Scientist: The target is large ribosomal subunit protein uL23: MEITEILRRGIITEKTVKLQEQNQYTFEVAKTATKVDIRRAVETLFKVNVTHVNTMRMPGKPRSIRRRGAAPRPVEAREWKKAIVTLKEGQTIDAMKA

The starting minibinder is: SLPQIAVYIYMFVGMIPEFYEEGYRLVLEIYRNPNLSEYEKALRFLRLLDRQYRLMRREIERRKSKRNRRIIENQYRIARREILREIRANQ

Predicted starting complex, target first:
């Protein structure tokens, strides 16, 4: 799996910023990405060492899709995959810091 | 490297979900273009990054989110630095 297909976005919230104090960084990843894929992508992209990868399936929120010139209609929540990546002590991902 | 820069850009535009699909498509159009050298792709990525930053900053100011503004400014600065490094390496 190409590294351009594995990581989709960084997740930066009050809770995930607190996890960064424990060297943990949170990402949305491709649903088909394995822990090995995620480790490889993060290590390659950010030039860090990953000591642990946790993955979990997350429910999406139902929401309306607004179309130009049409009434909104509901779209079913889309399940997505979250990954929490733990880095080697002393390493950081500066791009994800506030 | 160009793959890393592509990921930096679309992760950057993904900070505002409404911008993700367009940003991802634009990145791939450049990245997969067989008629562009690595140098030409880097120049196109720089212009794309600067354009998307201006659009996203306007949206963030509309939403009045100070946290997201700092994060997006930081990510923009880092991504831009890496693109400029790539441009110099390919001159």
């Amino acid at each position: 799996m190409e590294i351009t297909e594995i990581l989709r976005r960084g997740i930066i919230t009050e809770k995930t910023v607190k996890l960064q104090e424990q060297n943990q960084y949170t990402f949305e990843v491709a649903k088909t990405a394995t822990k090995v894929d995620i480790r490889r992508a993060v290590e390659t992209l950010f030039k860090v060492n990953v000591t642990h990868v946790n993955t979990m399936r997350m429910p999406g929120k139902p929401r309306s899709i607004r179309r130009r010139g049409a009434a909104p209609r509901p779209v079913e929540a889309r399940e997505w995959k979250k990954a929490i990546v733990t880095l080697k002590e002393g390493q950081t991902i500066d791009a994800m810091k506030a | 490297s160009l793959p890393q820069i592509a990921v930096y850009i679309y992760m950057f535009v993904g900070m505002i979900p409404e911008f993700y699909e367009e940003g991802y498509r634009l990145v791939l159009e450049i990245y997969r273009n067989p008629n562009l050298s690595e140098y030409e792709k880097a120049l196109r990525f720089l212009r794309l990054l600067d354009r998307q930053y201006r659009l996203m900053r306007r949206e963030i100011e509309r939403r009045k989110s100070k946290r997201n503004r700092r994060i997006i400014e930081n990510q923009y600065r880092i991504a831009r630095r890496e693109i400029l490094r790539e441009i110099r390496a390919n001159q």

Colleague: All structures and outcomes here are computed, not measured, so real binding may differ.

Scientist: What happens with binder mutations glutamine 4 to leucine in helix 1 and tyrosine 20 to glutamine in helix 2?

Colleague: Predicted binding is reduced. Gln4 originally hydrogen-bonds to the target's Thr44 backbone, which leucine's side chain cannot do, and Tyr20 rests against target Arg8. The candidate cannot be placed reliably, so the cause is uncertain.

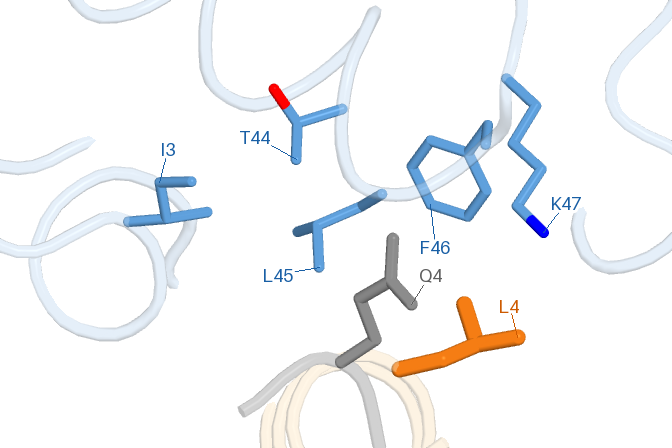
Glutamine 4 (gray) to leucine (orange), with target Thr44 and Leu45 (blue). Only one of the repeated predictions is pictured each time, with dashes for its possible hydrogen bonds; some don't hold up in repeat predictions, and the text doesn't count them.

Scientist: And asparagine 74 to tyrosine, in helix 4?

Colleague: It scores as inferior to the start. Asn74 hydrogen-bonds to the target backbone at Asp94 and Lys97. A bulky ring may not fit, though the new arrangement is uncertain.

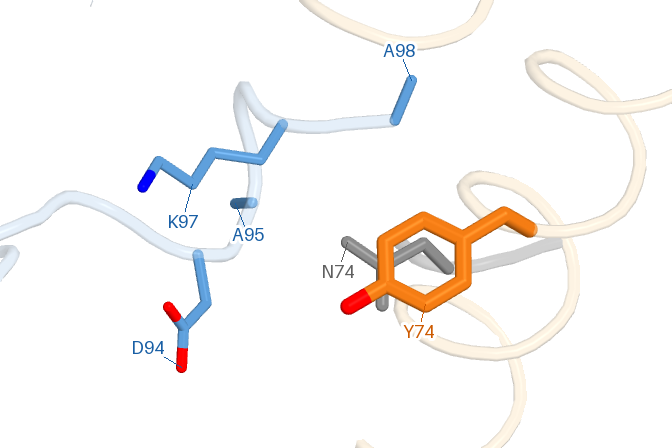
Asparagine 74 to tyrosine, with target Asp94 and Lys97.

Scientist: What about tyrosine 10 to isoleucine in helix 1, with tyrosine 24 to arginine in helix 2?

Colleague: Predicted binding is greatly improved, making this the best design so far. Position 10 gives up backbone hydrogen bonds to target Thr4 and Leu7, while position 24 trades a glancing contact for a salt bridge with target Glu5. Binder Arg32 also pairs with target Glu2. Charge matching may help, but neither mutation is isolated.

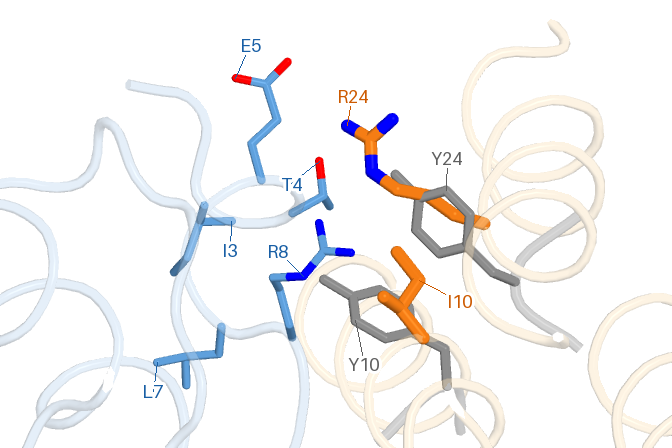
Tyrosine 10 to isoleucine and tyrosine 24 to arginine, with target Thr4, Glu5 and Leu7.

Scientist: On that background, glutamine 4 to arginine and methionine 15 to glutamine, both in helix 1?

Colleague: Together they are expected to enhance affinity greatly, and both carry forward. Arg4 hydrogen-bonds to the target backbone at Thr44 and Leu45, where glutamine in the preceding design bonds only to Leu45. Gln15 replaces a faint contact with a hydrogen bond to target Gly10. Both plausibly satisfy exposed backbone groups.

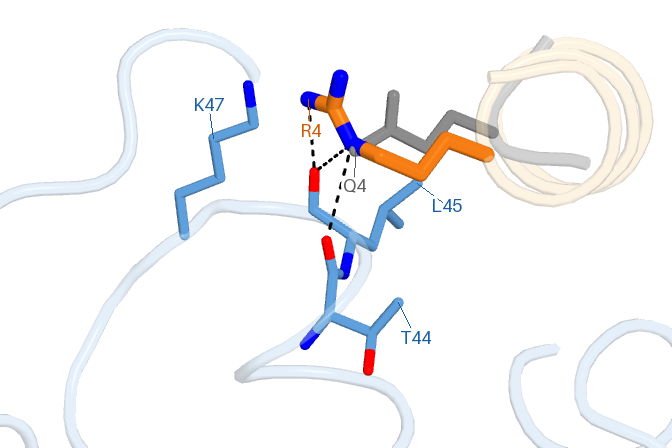
Glutamine 4 to arginine, with target Thr44, Leu45 and Lys47.

Scientist: How about arginine 24 to serine, with isoleucine 78 to asparagine in helix 4?

Colleague: Predicted binding is sharply reduced against the best design so far. Ser24 loses an already light contact, and polar Asn78 only grazes target Asp94 and Ala95, where isoleucine sits snugly. Binder Asn74 and Gln75 also lose hydrogen bonds, suggesting a loosened helix 4.

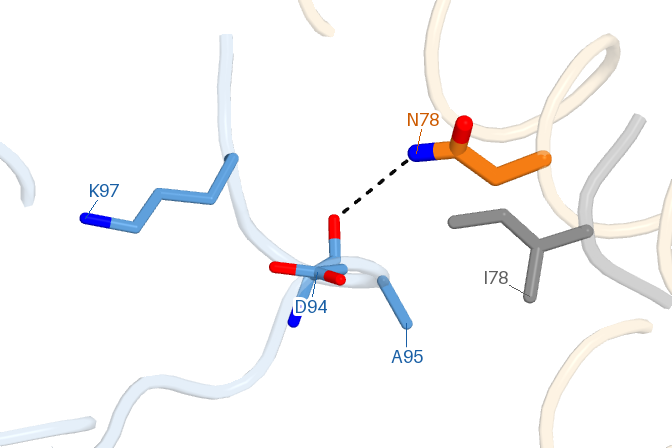
Isoleucine 78 to asparagine, with target Asp94 and Ala95.

Scientist: Then isoleucine 78 to lysine, with tyrosine 8 to tryptophan in helix 1?

Colleague: That candidate is far inferior by the score. The larger ring shifts from target Leu45 and Phe46 to Phe46 and Ala95. Lys78 exchanges packing for backbone hydrogen bonds to target Asp94 and Lys97, while binder Asn74 loses its bond to Asp94. Either mutation could be responsible.

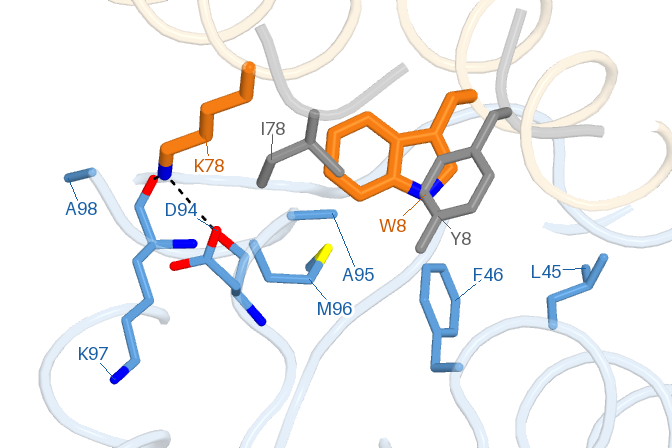
Isoleucine 78 to lysine and tyrosine 8 to tryptophan, with target Phe46, Asp94 and Ala95.

Scientist: Glycine 14 to tyrosine in helix 1, plus arginine 67 to leucine in helix 4?

Colleague: Expected affinity is much reduced. Tyr14 presses against target Arg8 and Arg9, which glycine hardly reaches, while binder Met11 and Tyr20 lose contacts, perhaps through crowding. Leu67 meets target Val17 but sacrifices arginine's hydrogen bond to the target's Ile12 backbone.

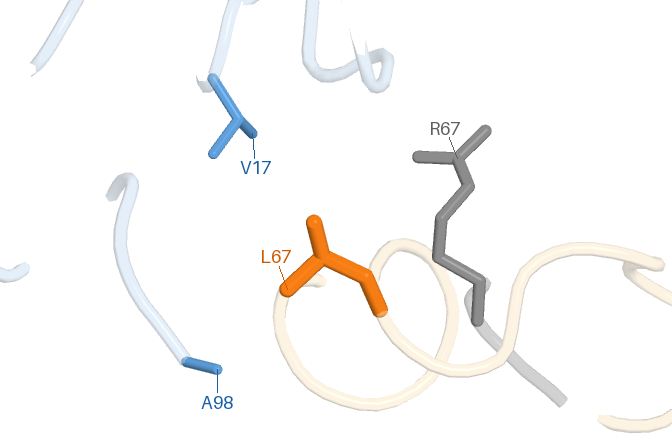
Arginine 67 to leucine, with target Val17 and the old binder overlaid on the new pose.

Scientist: What do arginine 4 to asparagine and arginine 24 to leucine do?

Colleague: They are expected to reduce affinity substantially. Asn4 still touches target Leu45 but seems too short for arginine's backbone hydrogen bonds. Uncharged Leu24 loses the light contact with target Thr4 and Glu5.

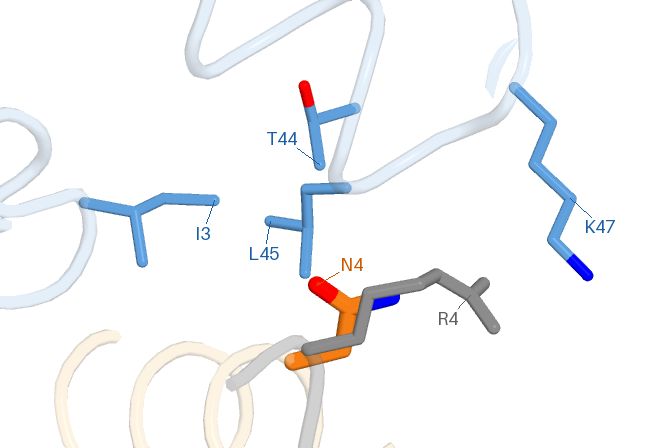
Arginine 4 to asparagine, with target Thr44 and Leu45.

Scientist: And glutamine 75 to asparagine alone, in helix 4?

Colleague: Predicted binding is greatly reduced. The hydrogen bond to the target's Ala95 backbone disappears, and neighboring contacts shift. Asparagine offers the same amide on a chain one carbon shorter, so reach probably matters.

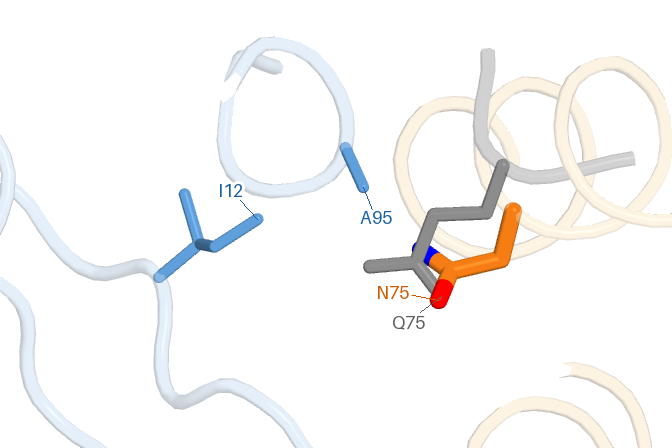
Glutamine 75 to asparagine, with target Ile12 and Ala95.

Scientist: Methionine 11 to tyrosine in helix 1, with arginine 32 to histidine in helix 2?

Colleague: By the score, it is far inferior. Met11 nestles among target Leu7, Arg9, Phe27 and Phe46. Tyrosine gains a hydrogen bond to target Gly10 but leaves Leu7, and His32 loses the salt bridge to target Glu2. Ring rigidity or lost charge could explain it.

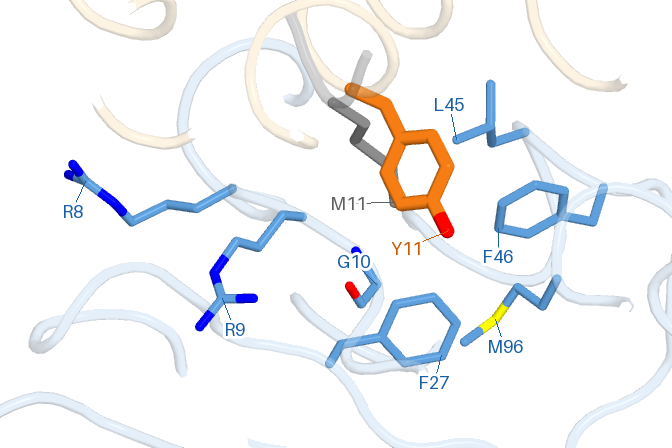
Methionine 11 to tyrosine, with target Gly10, Phe27 and Phe46.

Scientist: What about glutamate 38 to lysine and glutamate 59 to lysine, in helix 3?

Colleague: Predicted binding is reduced. Neither position consistently meets the target before or after, so direct contacts don't explain it. The added positive charge might act indirectly.

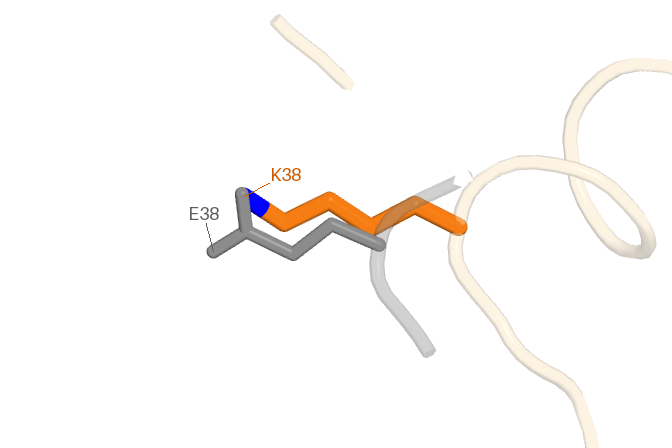
Glutamate 38 to lysine, with no target residue close enough to draw.

Scientist: Arginine 4 to phenylalanine?

Colleague: This is expected to reduce affinity. The ring still lies against target Thr44 and Leu45 and removes a positive charge near target Lys47, but it loses the backbone hydrogen bonds, which apparently matter more.

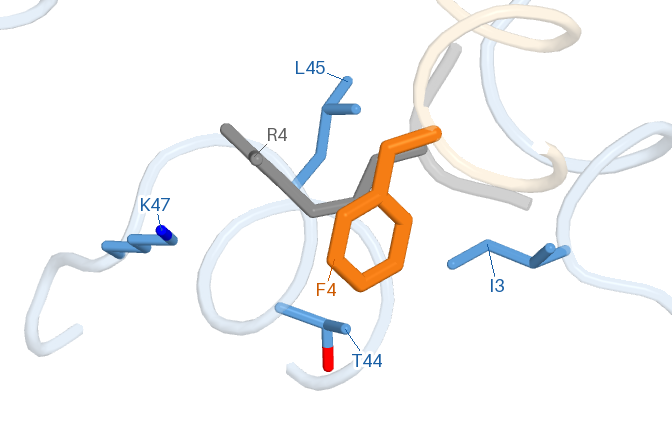
Arginine 4 to phenylalanine, with target Thr44, Leu45 and Lys47.

Scientist: How does arginine 32 to tyrosine fare?

Colleague: Predicted binding is essentially unchanged, and arginine stays. Tyrosine merely brushes target Glu2 and Thr4, so the salt bridge looks dispensable. That casts suspicion on Tyr11 in the earlier pair, without proving it responsible.

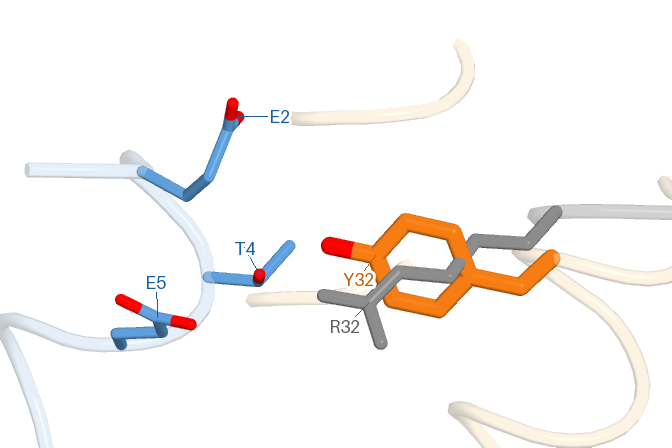
Arginine 32 to tyrosine, with target Glu2 and Thr4.

Scientist: And lysine 64 to tyrosine, in a loop?

Colleague: It is superior by the score and becomes the best design so far. Lysine makes no lasting contact, and tyrosine only skims target Arg9 and Ile12. The benefit may be indirect, since binder Asn68 now meets target Ile12, and binder Ile71 gains target Met96 and Lys97.

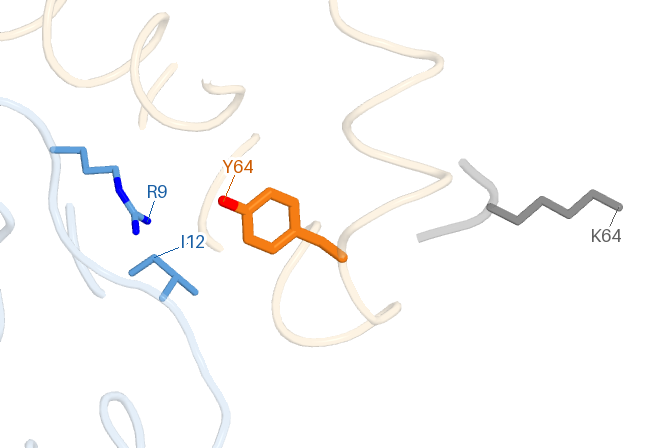
Lysine 64 to tyrosine, with target Arg9 and Ile12 and the old binder overlaid on the new pose.

Scientist: From there, isoleucine 10 to glutamine, with isoleucine 71 to valine in helix 4?

Colleague: Expected affinity is reduced. Gln10 turns a light contact into a hydrogen bond to the target's Thr4 backbone, and Val71 keeps the same partners, including target Ile12 and Met96. Valine may fill that space less well, but the contacts give no clear explanation.

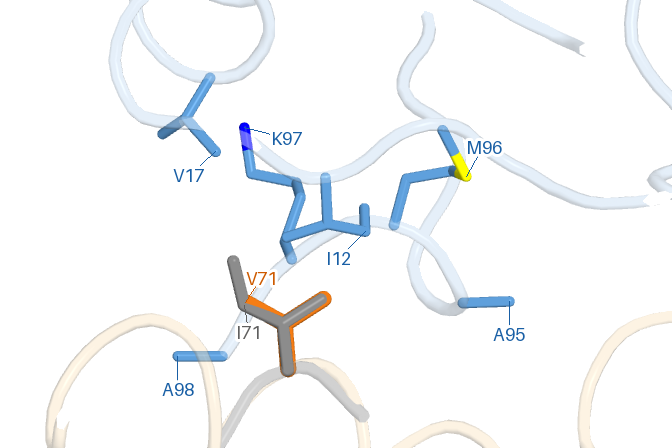
Isoleucine 71 to valine, with target Ile12, Met96, Lys97 and Ala98.

Scientist: Tyrosine 20 to serine, with asparagine 68 to isoleucine in helix 4?

Colleague: Predicted binding is about unchanged, so neither is kept. Ser20 loses target Arg8, while Ile68 retains target Ile12 and adds Thr13. The changes may offset each other, or both may matter little.

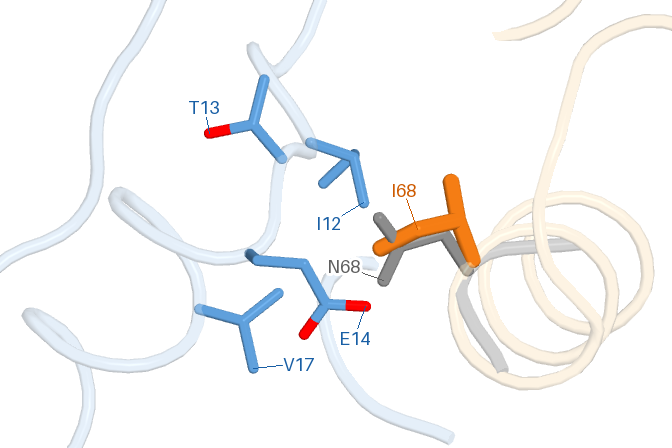
Asparagine 68 to isoleucine, with target Ile12 and Thr13.

Scientist: Which candidate is best overall?

Colleague: The one carrying Arg4, Ile10, Gln15, Arg24 and Tyr64. It is far superior to the start by the score, with a confidently predicted interface: SLPRIAVYIIMFVGQIPEFYEEGRRLVLEIYRNPNLSEYEKALRFLRLLDRQYRLMRREIERRYSKRNRRIIENQYRIARREILREIRANQ

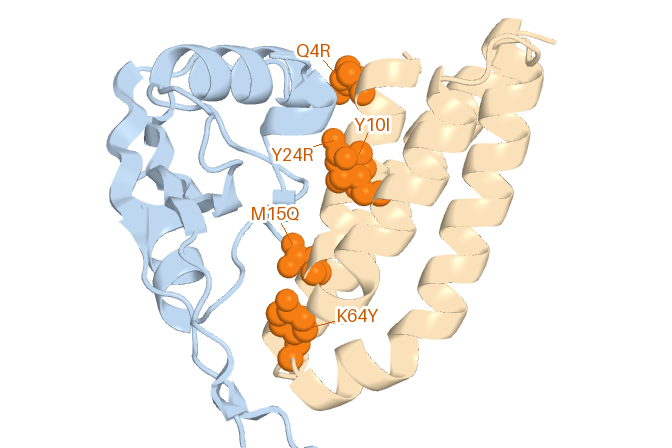
The final complex, with the target pale blue, the binder pale orange and side chains differing from the start as orange spheres.

Scientist: So what does this target want from a binder?

Colleague: The predictions favor hydrogen bonds to the target's backbone alongside close nonpolar packing, mainly from binder helices 1 and 4. In helix 1, that means long hydrogen-bond donors, Arg4 and Gln15, flanking Val7, Tyr8 and flexible Met11, which cover the target patch around Leu45 and Phe46. In helix 4, it means amides of suitable reach, Asn74 and Gln75, with nonpolar Ile71 and Ile78 against the target's tail from Asp94 to Ala98. Tyrosine is favored over lysine at binder position 64, while position 32 appears more tolerant.

The predictions argue against shortening Gln75 or putting rings at binder positions 4 and 74. Less certainly, because the mutations come in pairs, they disfavor extra bulk at 8, 11 and 14, polar residues at 78, a smaller side chain at 71, and charge reversals in helix 3.